# Design review: a minibinder against hydrogenase maturation factor HypA

The target is hydrogenase maturation factor HypA from Lolliginicoccus; the sequence used may be one domain of it.

Target sequence: MHELAITESIVDAVCEHAAGRRVRSVQVEIGALCAVVPDAMHFCFDLATAGTIADGAALDLDIITARARCKACDREFVLVDMILLCDCGSADVDVITGREMCIKSMKVG

Starting binder sequence, 89 residues: QSYEEKMIKKYVDFRRKKLKKEYKEDVEVEEKGWEKVKDKNGKIIDVYIAKYFDKKGVQIAKLEIAKDGGFAIDDKDGKQIIRSSDYPQ

A model of the two together, with the target as the first chain:
Amino acid sequence: MHELAITESIVDAVCEHAAGRRVRSVQVEIGALCAVVPDAMHFCFDLATAGTIADGAALDLDIITARARCKACDREFVLVDMILLCDCGSADVDVITGREMCIKSMKVG
Amino acid sequence: QSYEEKMIKKYVDFRRKKLKKEYKEDVEVEEKGWEKVKDKNGKIIDVYIAKYFDKKGVQIAKLEIAKDGGFAIDDKDGKQIIRSSDYPQ
């Protein structure tokens, strides 16, 4: 289960960093290419935090726009879908952003 | 008890708890169990179904958990309000 696995990993890291303190909120960056459904992430986060020191914590999801650079024409462009294809017709592209999966910040206390 | 059964129980109980808080009353759960359903491509899939009812016996939610992963939640009007990325379409 994609969203549950991601949120379980996040919650494990959050609880480890909290060092016994109650967690009030967590800000998470998820790249658009990870293809998560935000409402499912929130549900799974609430499920994964239940009974932990992060129980009831707010999840702030920041979905990071996917951007790529074409090696053929050297232009940067936004990836709207999972299709790694430049408008010039080249599939020779580097992903710059959109694969993030990290905790940006958390509030404790 | 399998990991699958444990996860199903967590989903079912958690949803009941959330609905109880939202509706400010006890919520009855009818676990239909595993059923075979067709996805939109006609493929037969196994889905664990739980239905939730208010004190008047009116259905207020449905939870579907696919055997191969993913979940979906319908509201009282039968509208799918949450569908995980891996739930079959």

Every structure described here is a model, and every statement about better or poorer binding is a computed prediction, not a measurement.

## 1. Arg15 to Gln

The mutation replaced Arg15, in the binder's helix 1, with Gln. The mutant was a better predicted binder than the starting design and became the parent sequence. Arg15 had only grazed the target's Phe43, and Gln15 did much the same. Elsewhere, the binder's Lys18 lost its salt bridge with the target's Asp46, so the contacts do not account for the gain. One inference is that a positive charge had little to offer beside an aromatic ring.

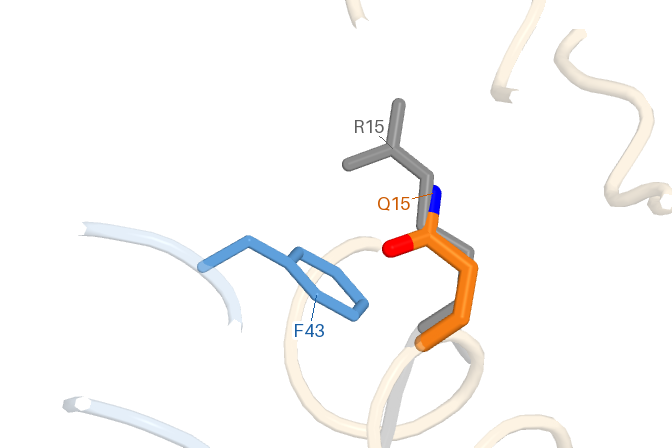
Close-up of Arg15 to Gln beside the target's Phe43, with the old side chain in gray, the new one in orange and the target in blue. The close-ups each come from a single predicted structure, whose polar contacts are dashed; the text goes by what most predictions agree on, which may be fewer bonds.

## 2. Phe71 to Met

This step changed Phe71, on strand 4 of the binder, to Met. The result was a far poorer predicted binder, and the parent sequence was kept. Phe71 had rested against the target's Ala40, Phe43 and Cys44. Met71 still met Phe43 and added Met1, but lost Ala40 and Cys44. In this background, the flexible Met side chain probably did not replace what the broad aromatic ring had covered.

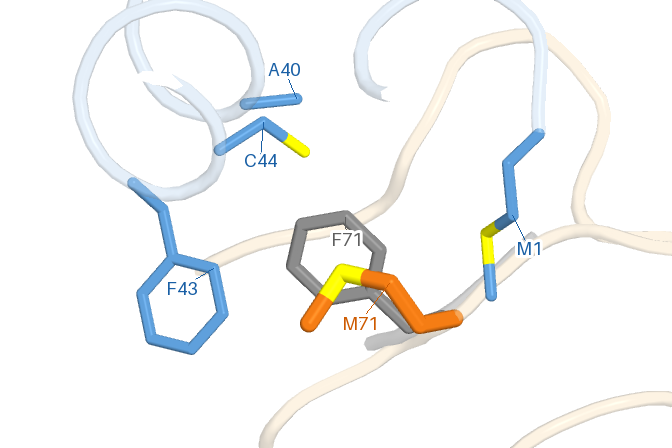
Close-up of Phe71 to Met, with the target's Met1, Ala40, Phe43 and Cys44.

## 3. Ser85 to Lys

Ser85, in a binder loop, was mutated to Lys. That made a poorer predicted binder, so the parent sequence stayed in place. Ser85 had hydrogen-bonded to the target's Glu3 through both its backbone and its side chain. Lys85 kept only the backbone bond, while its side chain lay against the target's His2 and Ala35. The neighboring Asp86 also lost its contacts with the target's Met1, including a hydrogen bond to the Met1 backbone. The larger side chain may have disturbed a compact polar arrangement.

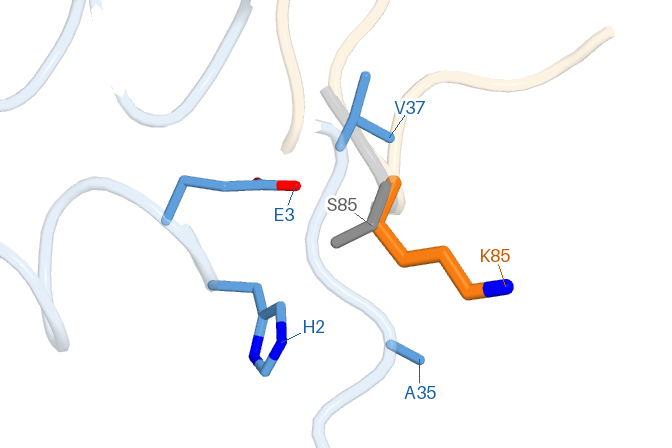
Close-up of Ser85 to Lys, with the target's His2, Glu3, Ala35 and Val37.

## 4. Asp86 to Glu

Next came Asp86 to Glu, in the same binder loop. The two versions were about equal as predicted binders, and the parent sequence did not change. The Asp86 side chain had hydrogen-bonded to the backbone of the target's Met1 and His2 and touched Met1, despite sitting near the like-charged Glu3. Glu86 kept both hydrogen bonds and the Met1 contact, and also touched His2. Both residues are acidic, which probably explains why one could stand in for the other.

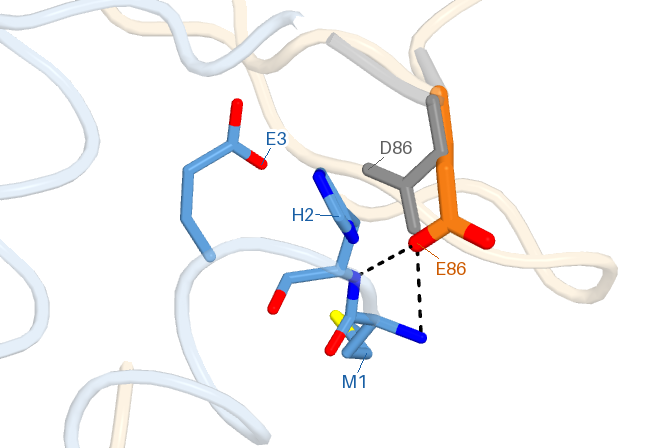
Close-up of Asp86 to Glu, with the target's Met1, His2 and Glu3.

## 5. Arg83 to Ser

In this step, Arg83 on the binder's strand 5 became Ser. Predicted binding was essentially unchanged, and the parent sequence was retained. Arg83 had made only marginal contact with the target's Val37 and Ala40, and so did Ser83. With so little contact at stake, losing a long charged side chain probably cost nothing.

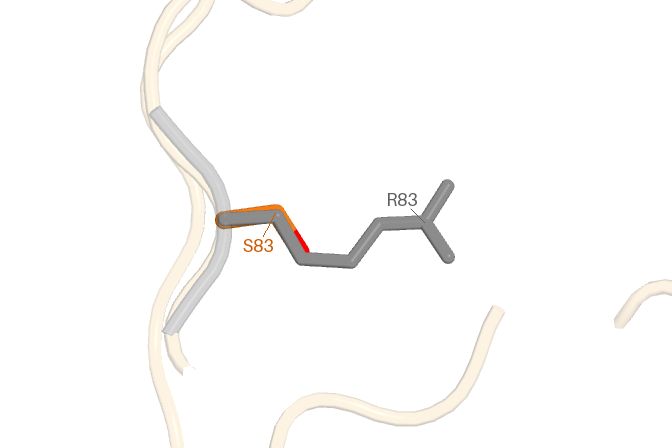
Close-up of Arg83 to Ser, where no target residue is close enough to be drawn.

## 6. Ser84 to Glu

The mutation here was Ser84 to Glu, in the binder loop that follows strand 5. It gave a poorer predicted binder and was not carried forward. Ser84 had sat loosely near the target's Glu3, Val37 and Ala40. Glu84 gained much more on paper: side-chain hydrogen bonds to the backbone of Met1, His2, Glu3 and Leu4, and contact with Met1 and Glu3. But it also brought a second negative charge close to the target's Glu3, which may have offset those gains. Two binder contacts were lost as well, Phe14 with Ala50 and Phe71 with Ala40.

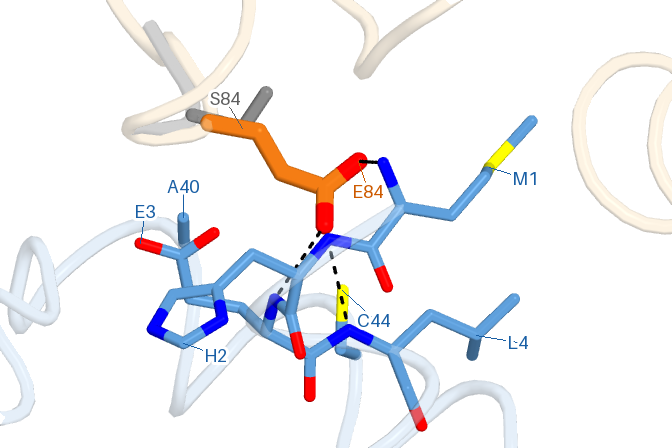
Close-up of Ser84 to Glu, with the target's Met1, His2, Glu3, Leu4, Ala40 and Cys44.

## 7. Phe14 to Lys

Phe14, in helix 1 of the binder, was replaced by Lys. The mutant was a far poorer predicted binder, leaving the parent sequence as it was. Phe14 had been in contact with the target's Phe43, Asp46, Leu47 and Ala50. Lys14 still reached the first three but not Ala50, and the binder's Ile82 lost its contact with Phe43. A charged side chain is probably a weak substitute for an aromatic ring among mostly nonpolar neighbors, even with Asp46 nearby.

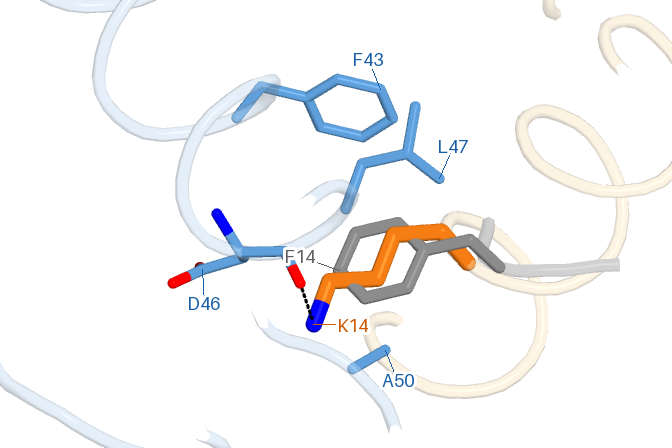
Close-up of Phe14 to Lys, with the target's Phe43, Asp46, Leu47 and Ala50.

## 8. Lys18 to Phe

One helical turn further along, Lys18 was mutated to Phe. This was a far poorer predicted binder, and the parent sequence stood. Lys18 had lain along the target's Phe43, whereas Phe18 made no lasting contact with the target at all. The lost contact is the likeliest reason, although two aromatic residues might have been expected to pair well.

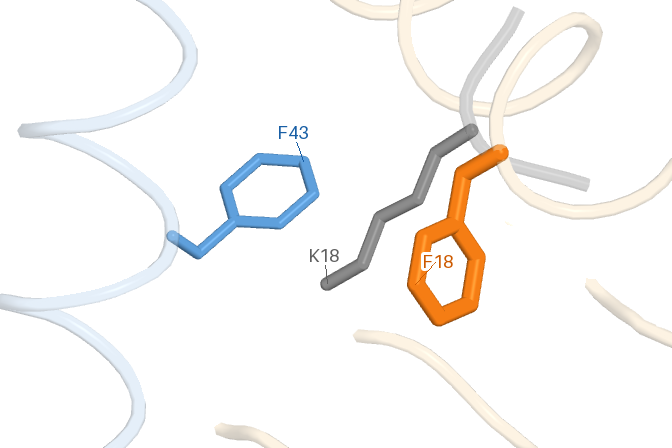
Close-up of Lys18 to Phe beside the target's Phe43.

## 9. Ile73 to Met, Arg83 to Gly and Asp86 to Gln

Three mutations were made together: Ile73 to Met on strand 4, Arg83 to Gly on strand 5 and Asp86 to Gln in the loop. Together they made a far poorer predicted binder, so none was kept. The contacts do not show why. Met73 still touched the target's Phe43, as Ile73 had, and Gly83 stayed as marginal to Val37 and Ala40 as Arg83. Gln86 kept the side-chain hydrogen bonds to the backbone of Met1 and His2, and a new backbone-to-backbone bond joined the binder's Asp68 to the target's Met1. No single mutation can be blamed.

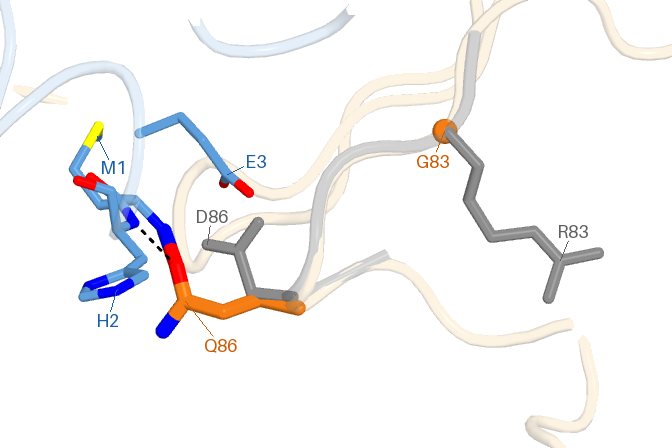
Close-up of Asp86 to Gln and Arg83 to Gly, with the target's Met1, His2 and Glu3.

## 10. Tyr11 to Val

Tyr11, in the binder's helix 1, was changed to Val. The change produced a better predicted binder, which became the new parent sequence. Tyr11 had covered the target's Met1, Leu4, Phe43 and Leu47, while Val11 touched only Met1 and Phe43. At the same time, the binder's Phe71 gained contact with Met1. The smaller side chain may have let its neighbors settle better, so fewer contacts at one position did not mean weaker predicted binding.

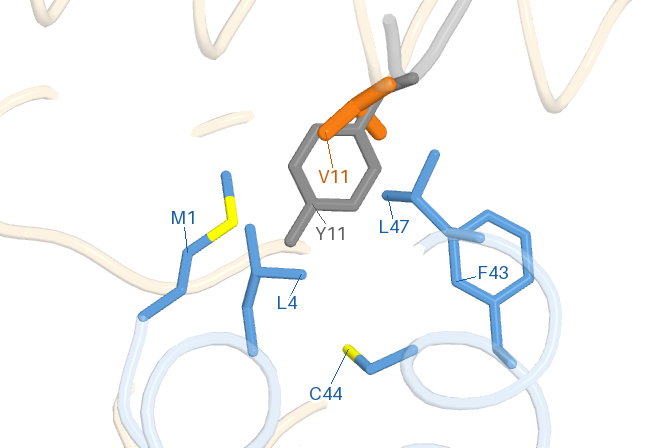
Close-up of Tyr11 to Val, with the target's Met1, Leu4, Phe43, Cys44 and Leu47.

## 11. Ala61 to Ser

The mutation was Ala61 to Ser, on the binder's strand 3. As a predicted binder the mutant was level with the parent sequence, which was kept. Neither residue had a lasting contact with the target, so a small change here probably had little to act on.

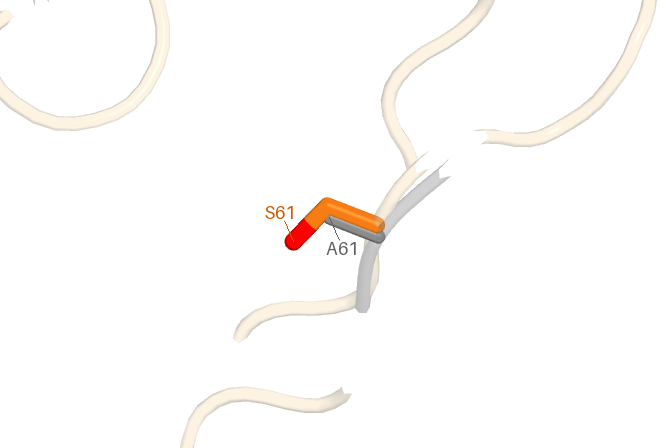
Close-up of Ala61 to Ser, where no target residue is close enough to be drawn.

## 12. Gln15 to Phe

Position 15 in helix 1 was changed again, from Gln to Phe. Predicted binding came out about the same, and Gln15 remained. Both side chains rested on the target's Phe43, and the binder's Lys10 gained contact with Leu47. An aromatic partner for Phe43 brought no clear advantage at this position.

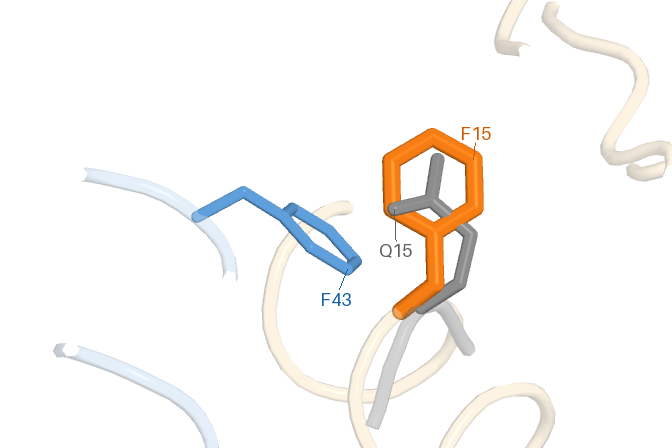
Close-up of Gln15 to Phe beside the target's Phe43.

## 13. Lys18 to Tyr

Lys18 was changed a second time, now to Tyr. It too was a far poorer predicted binder, and Lys18 stayed. As with Phe, the new side chain lost the contact with the target's Phe43 and found no lasting replacement. Since Tyr carries a hydroxyl group and Phe does not, a little added polarity was apparently not enough to make an aromatic ring work here.

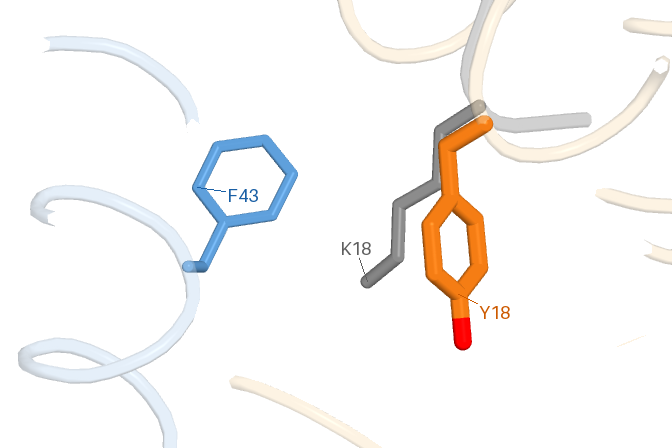
Close-up of Lys18 to Tyr beside the target's Phe43.

## 14. Ile82 to Glu

Ile82, on the binder's strand 5, was mutated to Glu. A far poorer predicted binder resulted, and the parent sequence was unchanged. Ile82 had sat firmly against the target's Asp39, Ala40 and Phe43, but Glu82 only skimmed them. The binder's Phe71 also lost Met1 and Ala40. A negative charge is probably unwelcome beside nonpolar residues and the like-charged Asp39.

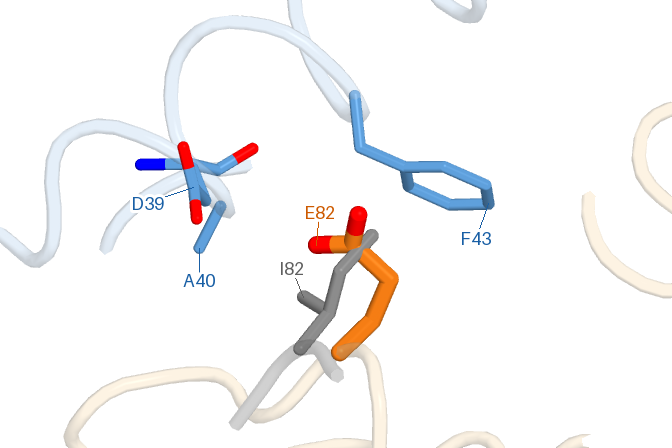
Close-up of Ile82 to Glu, with the target's Asp39, Ala40 and Phe43.

## 15. Gln59 to Lys

This step took Gln59, in a binder loop, to Lys. The mutant was neither a better nor a poorer predicted binder, and the parent sequence was kept. Neither side chain had a steady contact with the target, which probably explains the small effect of the added charge.

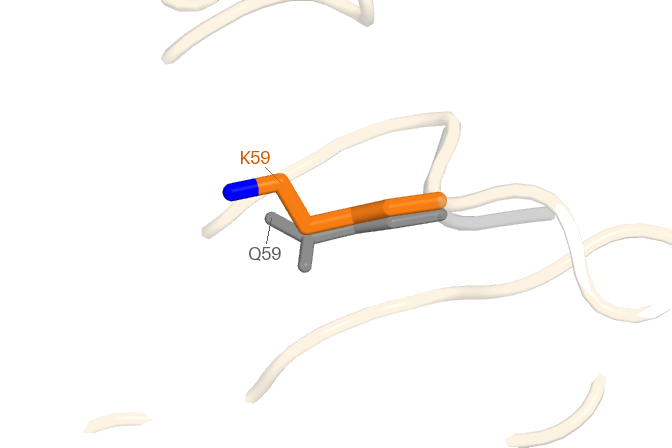
Close-up of Gln59 to Lys, where no target residue is close enough to be drawn.

## 16. Ile73 to Phe

Ile73, on strand 4 of the binder, became Phe. That made it a far poorer predicted binder, and Ile73 was retained. Ile73 had rested on the target's Phe43; Phe73 lost that contact, and a new one between the binder's Lys10 and Leu47 did not make up for it. The larger ring probably did not fit the space that Ile had filled.

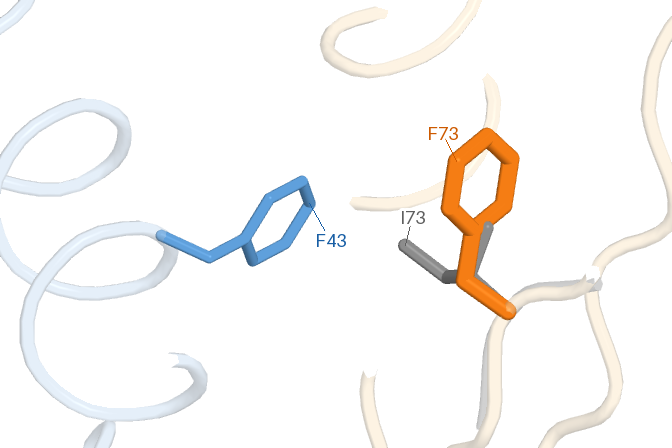
Close-up of Ile73 to Phe beside the target's Phe43.

## 17. Gln15 to Asn, Ala66 to Asn and Phe71 to Met

Three mutations were combined: Gln15 to Asn in helix 1, Ala66 to Asn on strand 3 and Phe71 to Met on strand 4. The combination was a better predicted binder and replaced the parent sequence. Asn15 only grazed the target's Phe43, and Asn66, like Ala66, had no steady contact. Met71 kept Met1 and Phe43 but gave up Ala40 and Cys44. The binder's Ser84 gained Met1, while Met7 and Val11 lost it and Ile82 lost Asp39.

The contacts do not explain the gain, and no one mutation can claim it. Phe71 to Met had been far poorer when Tyr11 was present, so its effect probably depends on the surrounding residues.

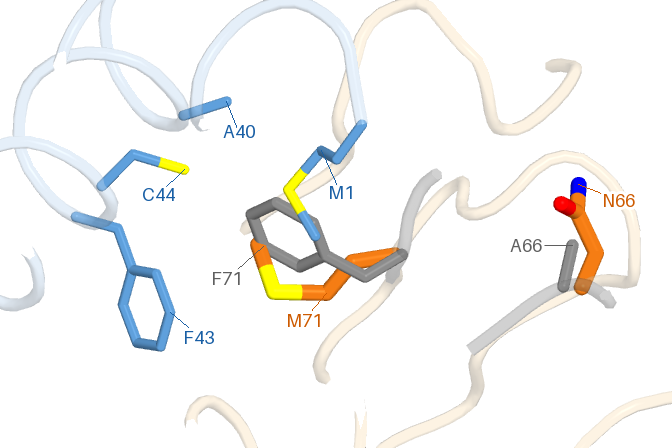
Close-up of Phe71 to Met and Ala66 to Asn, with the target's Met1, Ala40, Phe43 and Cys44.

## The final design

The best design was the one from step 17, a far better predicted binder than the start. It differed by Tyr11 to Val, Arg15 to Asn, Ala66 to Asn and Phe71 to Met.

Final binder sequence: QSYEEKMIKKVVDFNRKKLKKEYKEDVEVEEKGWEKVKDKNGKIIDVYIAKYFDKKGVQIAKLEINKDGGMAIDDKDGKQIIRSSDYPQ

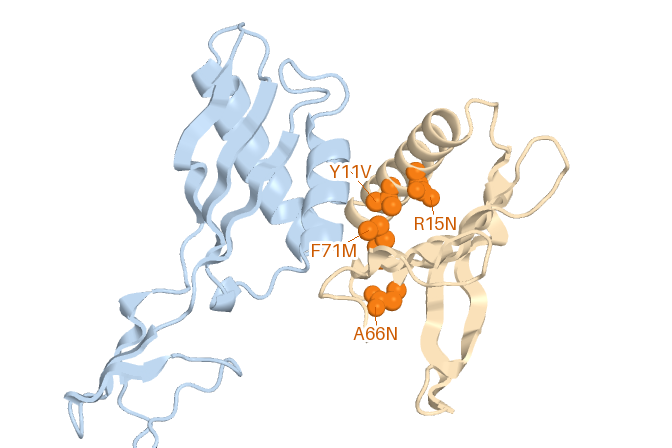
The whole final complex, with the target in pale blue, the binder in pale orange and the side chains that differ from the start as orange spheres.

## What this target wants from a binder

The predictions favored a mostly nonpolar surface around the target's Phe43, bordered by a small polar loop near Met1, His2 and Glu3. On the helix, position 14 favored aromatic Phe over Lys. Position 18 favored Lys, and both aromatic replacements were far poorer. Position 11 did better with compact Val than with Tyr.

On the strands, Ile82 should stay nonpolar, since Glu was far poorer. Ile73 was preferred to Phe, and Met there was tested only within a losing trio. Position 71 is less settled: Met was far poorer alone in the earlier background, yet part of a better combination later.

In the loop, the predictions favored small Ser at 84 and 85, and an acidic residue at 86, where Asp and Glu were equivalent. Gln at 86 remains unresolved because it was tested only in combination.

Position 15 favored neutral Gln over Arg, with Phe no better than Gln and Asn untested alone. Positions 59 and 61 tolerated the single changes tried, as did 83 with Ser. The main things to avoid are charge at 14 or 82, bulk at 73, aromatic rings at 18, and extra negative charge at 84 near the target's Glu3. New contacts alone are a poor guide: Glu84 gained several and was still a poorer predicted binder.